# Side-chain replacements in an antibody Fv against ribosomal protein uS19

The starting design is an antibody Fv modelled against strands, helices and loops of the small ribosomal subunit protein uS19.

Target sequence: MPRSVKKGPFYDNHLLVKVLKQKDLKNKKVIKTWSRRSTILPQFRGNTFAVYNGRVHIPVYINEDMVGHKLGEFSPTRTYRGHDKKDKKIQKK

Starting design: VH: EVQLVQSGAEVKKPGESLKISCKGSGYDFDNYNIGWVRQMPGKGLEWMGIINEAIDFLRYSPSFQGQVTISADKSITTAYLQWSSLKASDTAMYYCARVSFVERPGVVDLWGQGTLVTVSS VL: DIVMTQTPLSSPVTLGQPASISCRSSQSLVSRFYPTQLSWLQQRPGQPPRLLIYEVSNRFSGVPDRFSGSGAGTDFTLKISRVEAEDVGVYYCMQSKQEPYTFGGGTKVEIK

Folding the sequences together gives this model.
């Protein structure tokens, strides 16, 4: 994010919208996201995000101690960037 | 009545293909991962891999990478374990297991009854 | 891979007496953000495994309070305060901190 990193804490607002929409649900759905740079807000606690790491979406359950960190910190970027059969299987469904 | 129900026992010859199934019911299938575990006769448990089709998540243990194919069809809440060419050393009990990631990440709280696969000449 | 080492391999025990099973991991299971992901499983003869203890010390639903887990870092213990006949089986520790998930080699508990 070259030129856009001048701002303070960033979060993708549609993530917060999705979190609030399911705030009172008994069985919360996993929120699939590519927004590795979003800051984890207090409202995100108790939700699970499937966070893209360049190859797959890694499920990340949010607890209190993660607030203030970025989602991408919990979905490490892989050093290998080759596209093999395994990656394509993961994407299909 | 939350359960994982596996397909029945199989007797096969080396070189044959096989696909076994694990159907989840009584819970929201998309909110849990399904893992596969091998238990060779008289031996302990070995983690083979883990899948959640709804979030495009699939990981293999290194020793099973390329040896089996793990897949799922969330529309019928079923996971699969598949061999293209069985070996005698594939003789084992195979379990599917439900893995939490929503609240208690990594906790395996439900097991299928097992599928015995026997591969002999 | 994280290697999980269990001792003893076999634990014959007099009915009503305690049993203690040790599990050691080759790497620390301490997590920066999650409870330690160490579980104990029970496999009765001819049955699939079932969860007894999760996150080191939490009993799973329906597990009797004679089962308790403890430990930290690399050293963990499962205790059965008063072994009953139904407790016969093989017990496994399991880590789910990092993939691949790995199991201890198992400890057979039997009544002598």
């Amino acid at each position: 994010m070259p030129r856009s990193v001048k701002k303070g804490p960033f979060y993708d607002n549609h993530l917060l919208v999705k979190v609030l929409k399911q705030k009172d649900l008994k069985n919360k759905k996993v929120i699939k996201t590519w927004s590795r740079r979003s800051t984890i807000l207090p409202q995100f606690r108790g939700n699970t995000f499937a966070v893209y790491n360049g190859r797959v979406h890694i499920p990340v359950y949010i607890n209190e101690d993660m607030v203030g960190h970025k989602l991408g910190e919990f979905s490490p970027t892989r050093t290998y960037r080759g596209h093999d059969k395994k990656d394509k299987k993961i994407q299909k469904k | 009545e939350v359960q994982l129900v596996q397909s029945g026992a199989e007797v096969k010859k080396p070189g044959e293909s096989l696909k076994i199934s694990c159907k989840g019911s009584g819970y929201d299938f998309d909110n849990y991962n399904i893992g596969w575990v091998r238990q060779m006769p008289g031996k302990g448990l070995e983690w083979m891999g883990i899948i959640n089709e709804a979030i495009d998540f699939l990981r293999y243990s290194p020793s099973f990478q390329g040896q089996v194919t793990i897949s799922a069809d969330k529309s019928i809440t079923t996971a699969y374990l598949q061999w293209s060419s069985l070996k005698a050393s594939d003789t084992a009990m195979y379990y599917c297991a439900r893995v939490s990631f929503v609240e208690r990440p990594g906790v395996v709280d439900l097991w299928g009854q097992g599928t015995l696969v026997t591969v002999s000449s | 891979d994280i290697v999980m080492t269990q001792t003893p391999l076999s634990s014959p025990v007099t009915l009503g007496q305690p049993a203690s099973i040790s599990c050691r991991s080759s790497q620390s299971l301490v997590s920066r953000f999650y409870p330690t992901q160490l579980s104990w499983l029970q496999q009765r003869p001819g049955q699939p495994p079932r969860l007894l203890i999760y996150e080191v010390s939490n009993r799973f639903s329906g597990v009797p309070d004679r089962f308790s887990g403890s430990g930290a870092g690399t050293d963990f213990t499962l205790k059965i305060s008063r072994v009953e006949a139904e407790d016969v089986g093989v017990y496994y520790c399991m880590q789910s901190k990092q993939e691949p998930y790995t199991f201890g080699g198992g400890t057979k508990v039997e009544i002598k």

All structures and effects on binding here are computed predictions, not measurements. Residues are numbered sequentially along each chain, not by an antibody scheme.

VH I55, F57 and F101 gather around target P59, while VH D56 forms a salt bridge with target K32, and VH R59 lies near target R78. VH E103 and VL Y34 meet target Y61, and VL F33 rests against a patch around target M66.

## VH D56M

Methionine replaces VH D56, the CDR-H2 aspartate paired with target K32. The mutant is expected to reduce affinity and is set aside. It cannot be placed reliably on the target, but a likely cost is that the lysine loses a polar partner.

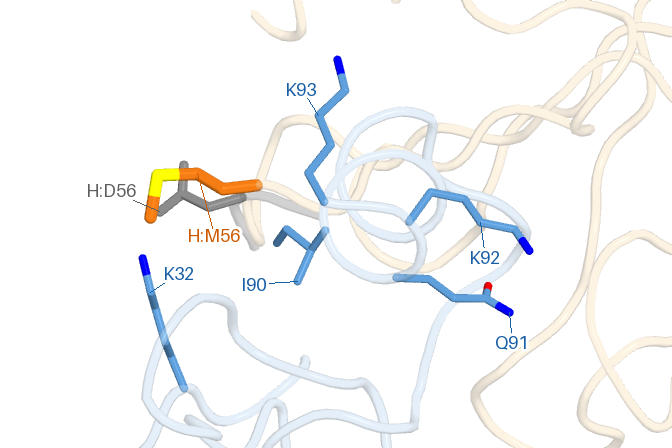
VH D56M near target K32 and I90 to K93, with the old side chain gray, the new one orange and target residues blue. Each close-up shows one of several predicted models, with close polar atoms joined by dashes; the text goes by what most predictions agree on, which may be fewer bonds.

## VH R59N

VH R59, also in CDR-H2, holds its positive charge close to that of target R78. Replacing it with asparagine is expected to enhance affinity, and this mutant becomes the best design so far. The pose shifts, and VH N59 hydrogen-bonds to the backbone of target Y80. Relief of charge repulsion probably contributes to the gain.

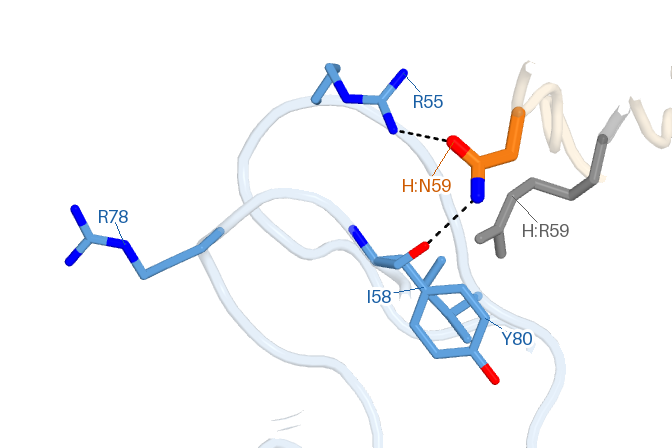
VH R59N with target R55, I58, R78 and Y80.

## VH N59L

Leucine next replaces that asparagine, whose partner is the backbone of target Y80. Predicted affinity is about the same, so VH N59 stays. The leucine lies against target Y80 without the hydrogen bond. Since polar and nonpolar neutral residues serve equally, losing the arginine seems to matter more than forming that particular bond.

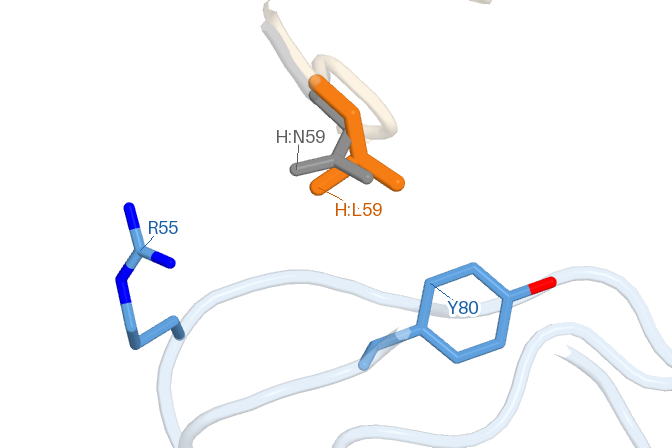
VH N59L beside target R55 and Y80.

## VL Y34I

In CDR-L1, VL Y34 hydrogen-bonds to the backbone of target Y61 and touches target M66. Isoleucine here is expected to reduce affinity sharply, and tyrosine is retained. No dependable pose emerges. Shorter and lacking a hydroxyl, isoleucine presumably cannot reproduce the combination of ring packing and hydrogen bonding.

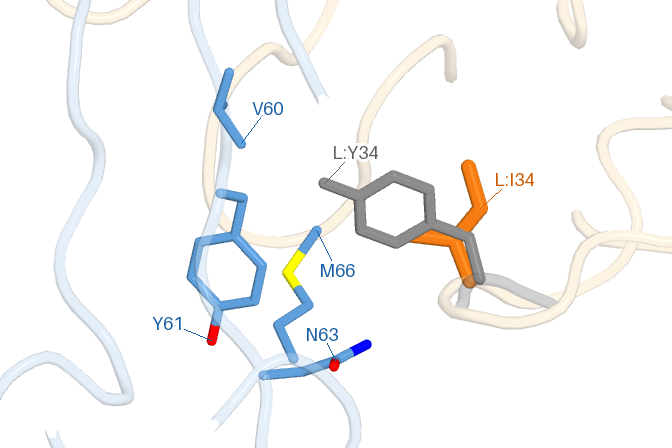
VL Y34I laid onto the earlier design's pose, with target V60, Y61, N63 and M66.

## VH I55L

VH I55 in CDR-H2 nestles among target V30, A50 and P59. Its isomer leucine is expected to reduce affinity and is not kept. The mutant's placement is uncertain. Both residues are hydrophobic and similar in size, which suggests that this patch prefers the shape of isoleucine, branched close to the backbone.

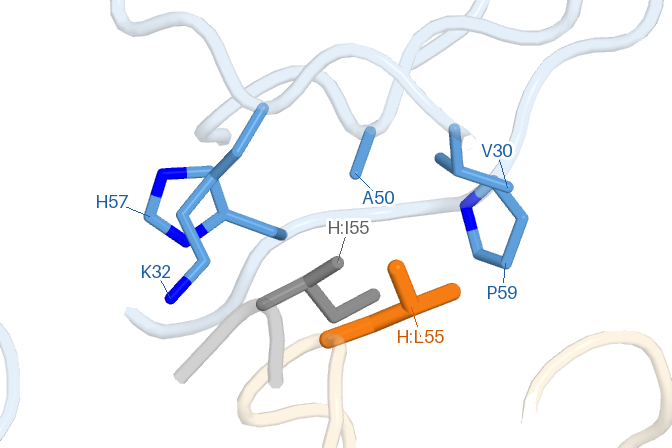
VH I55L among target V30, K32, A50, H57 and P59.

## VL E99Y

Tyrosine replaces VL E99, a CDR-L3 glutamate lying against target Y80 and R81. The expected effect is reduced affinity, so glutamate remains. The new ring still touches target Y80 but loses R81. That lost contact, perhaps together with the removal of negative charge near an arginine, may explain the decline.

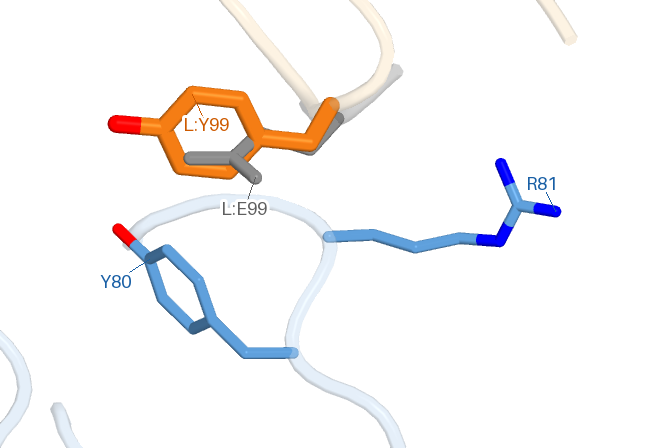
VL E99Y with target Y80 and R81.

## VL F33N

VL F33 in CDR-L1 contacts target D65, M66, H69 and F74, and its backbone hydrogen-bonds to target N63. A change to asparagine is expected to reduce affinity greatly and is discarded. The model leaves the new contacts unresolved. A small polar amide probably cannot cover the broad surface occupied by the ring.

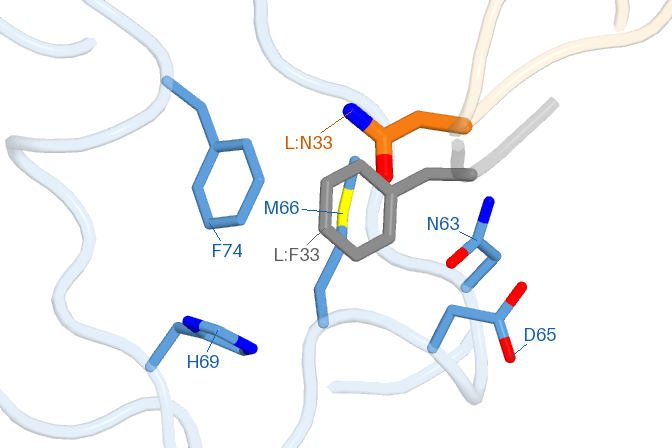
VL F33N with target N63, D65, M66, H69 and F74.

## VH I55N

This mutant puts asparagine in place of VH I55, which touches target V30, A50 and P59. A large reduction in affinity is expected, and isoleucine again stays. Although there is no trustworthy pose to inspect, the comparison with leucine is useful: changing shape appears costly, and bringing a polar group to this nonpolar patch appears costlier still.

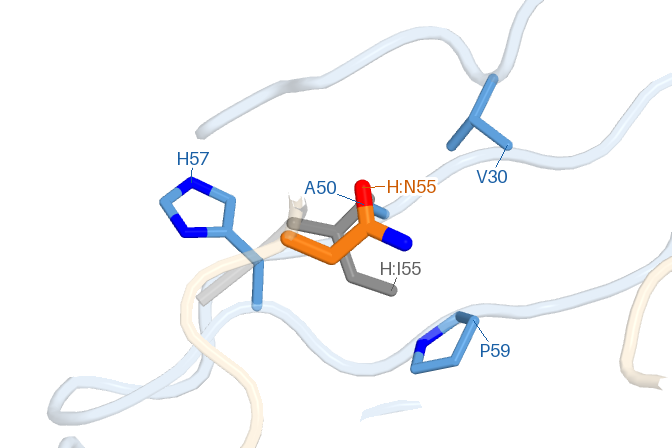
VH I55N among target V30, A50, H57 and P59.

## VH V102H

In CDR-H3, VH V102 leans on target Y61. Histidine at this position is expected to enhance affinity and joins VH R59N in the best design so far. VH H102 rests against target T48 and hydrogen-bonds to it. The benefit plausibly comes from a ring that can both pack and make polar contacts, whereas valine's side chain can only pack.

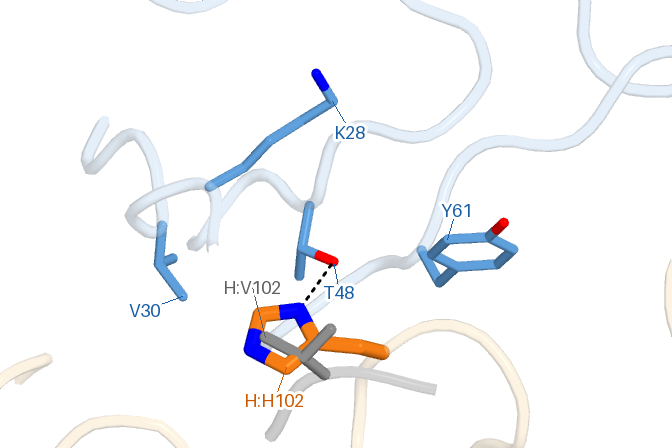
VH V102H with target K28, V30, T48 and Y61.

## VL F33Y

Tyrosine adds a hydroxyl to VL F33, the ring against target D65, M66, H69 and F74. Affinity is expected to be essentially unchanged, and phenylalanine is kept. VL Y33 preserves the backbone hydrogen bond to target N63 and the packing, except against target H69. Set beside the asparagine result, this points to the aromatic ring as the important feature.

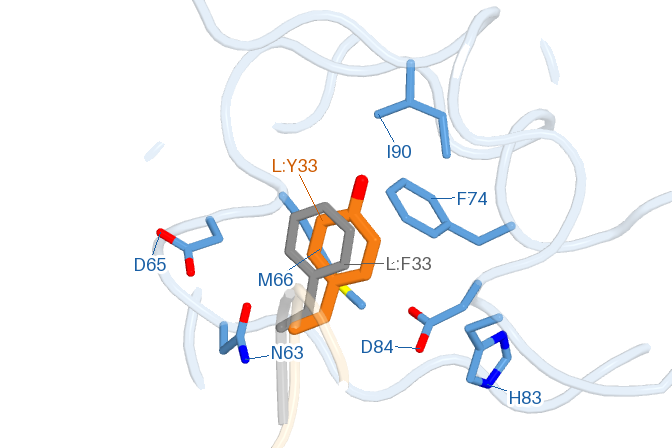
VL F33Y with the old binder laid onto the new pose, showing target residues including N63, D65, M66 and F74.

## VH F101I

Isoleucine replaces VH F101, a CDR-H3 residue in contact with target V30, T48 and P59. This is expected to enhance affinity, and the replacement is carried forward. VH I101 still touches target V30 and P59, while its backbone now hydrogen-bonds to target T48.

The pose also shifts. VH N31 gains hydrogen bonds to the backbone of target K28 and V30, and VH P105 meets target Y61. Meanwhile, VH N59 loses a hydrogen bond to target R55, and VH H102 loses its packing against target T48. The smaller side chain may let the loops settle more favorably, so the gain need not be purely local.

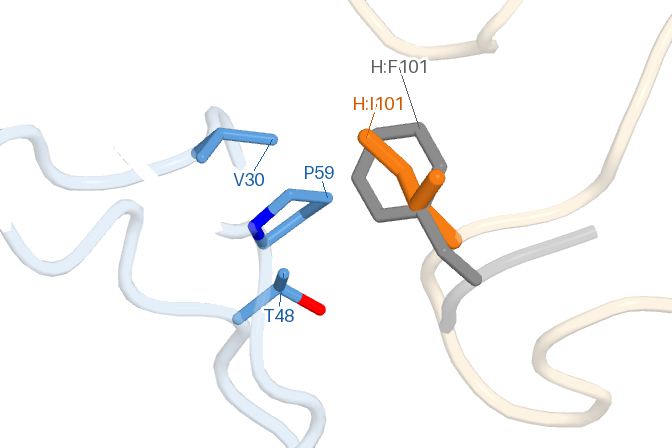
VH F101I with target V30, T48 and P59.

## VH L58A

VH L58 in CDR-H2 only grazes target V56. Shortening it to alanine is expected to reduce affinity severely, so leucine stays. The mutant has no well-defined pose, and so slight a contact does not explain the result. The leucine may instead support the loop that presents VH I55, D56 and F57.

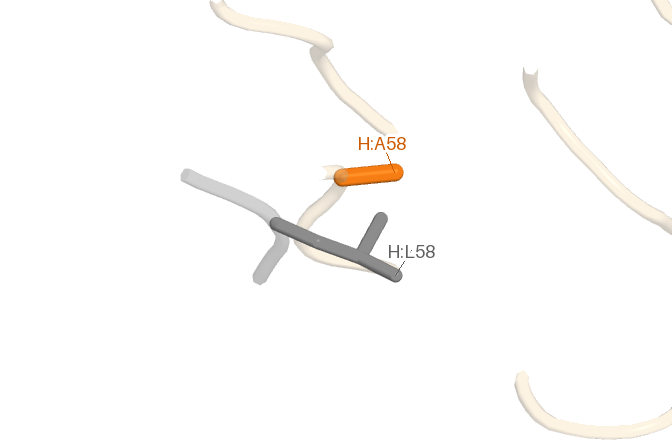
VH L58A, with no target residue close enough to be drawn.

## VL Q98Y

Tyrosine replaces VL Q98, a CDR-L3 residue with no lasting target contact. Little change in affinity is expected, and glutamine is retained. The tyrosine likewise finds no consistent partner, which probably explains the indifference, although VH H102 regains its packing against target T48.

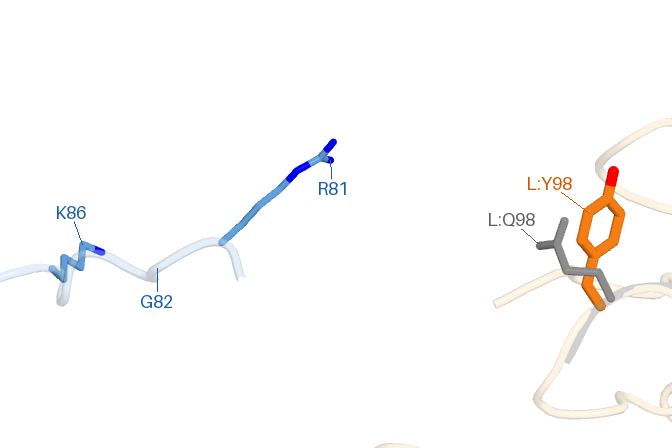
VL Q98Y with target R81, G82 and K86.

## VH D28N

VH D28 in CDR-H1 forms a salt bridge with target K29. With neutral asparagine in its place, predicted affinity holds about level, and aspartate stays. VH N28 makes no persistent contact. VH N31 and I101 lose their contacts with target V30, while VH H102 gains one with target Y61. The salt bridge may be worth little, as is common where water competes for charged groups.

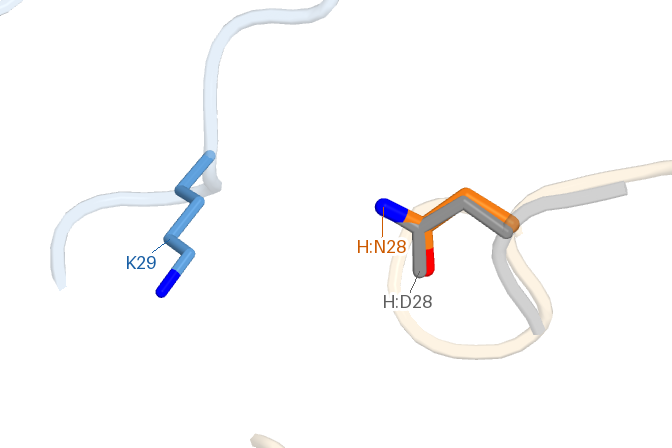
VH D28N beside target K29.

## VL Q98R

Arginine now replaces VL Q98, which has no regular partner on the target. The mutant is expected to leave affinity much as it was and is not adopted. Elsewhere, VH N59 recovers its hydrogen bond to target R55. The arginine itself does not engage the target steadily, suggesting that this position lies outside the working interface.

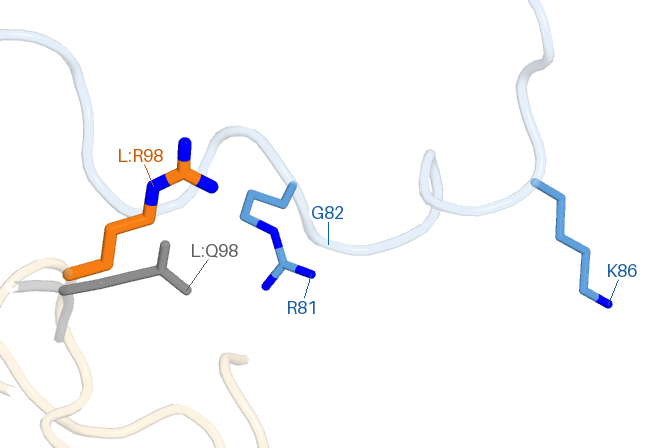
VL Q98R with target R81, G82 and K86.

## VH D56S

In the best design so far, VH D56 lies against target K32, forms a salt bridge with it, and shares a backbone-to-backbone hydrogen bond with target H57. Serine is expected to give comparable affinity, so aspartate remains. In a shifted pose, VH S56 hydrogen-bonds to target K32 and keeps the backbone link. Given the decline with methionine, a small polar partner seems sufficient here, even without a charge.

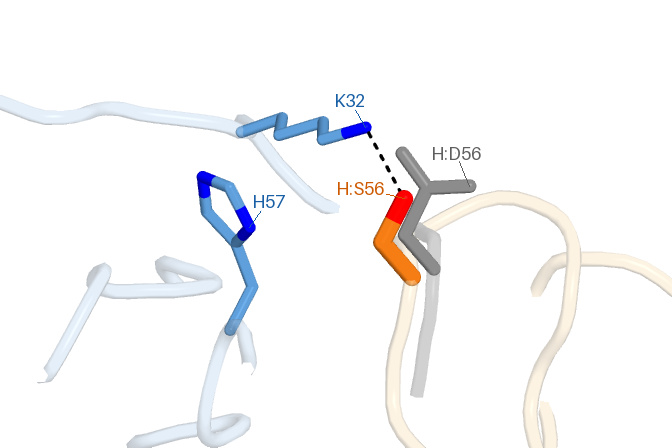
VH D56S with target K32 and H57.

## The final design and what the target favors

The best design overall carries VH R59N + F101I + V102H. It is expected to enhance affinity greatly over the start, and its interface is modelled with confidence.

Final design: VH: EVQLVQSGAEVKKPGESLKISCKGSGYDFDNYNIGWVRQMPGKGLEWMGIINEAIDFLNYSPSFQGQVTISADKSITTAYLQWSSLKASDTAMYYCARVSIHERPGVVDLWGQGTLVTVSS VL: DIVMTQTPLSSPVTLGQPASISCRSSQSLVSRFYPTQLSWLQQRPGQPPRLLIYEVSNRFSGVPDRFSGSGAGTDFTLKISRVEAEDVGVYYCMQSKQEPYTFGGGTKVEIK

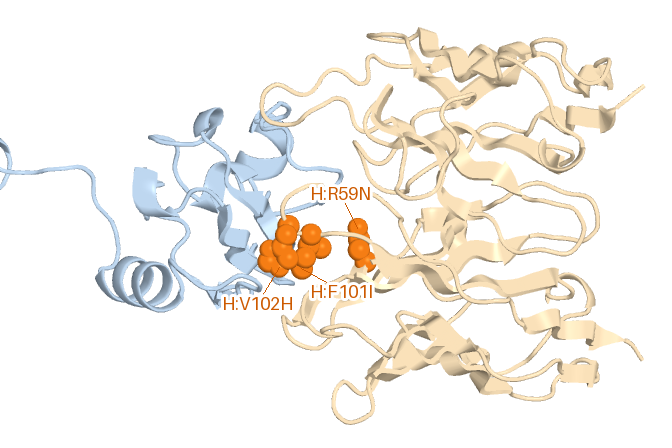
The whole final complex, with the target pale blue, the binder pale orange and side chains that differ from the start as orange spheres.

The predictions favor a binder that covers two largely hydrophobic patches. Around target V30, A50 and P59, they prefer isoleucine at VH 55 and VH 101, with VH F57 packing alongside. Around target Y61, M66 and F74, they prefer aromatic rings: phenylalanine or tyrosine at VL 33, and tyrosine at VL 34.

Near these patches, the favored residues are histidine at VH 102 to hydrogen-bond with target T48, aspartate or serine at VH 56 for target K32, and a neutral side chain at VH 59. VL E99 is worth keeping, as is VH L58 despite its marginal contact. VH 28 and VL 98 tolerate the replacements tried.

The predictions disfavor small polar residues at VH 55 or VL 33, loss of the tyrosine at VL 34, truncation of VH L58, a long nonpolar side chain facing target K32, and positive charge beside target R78.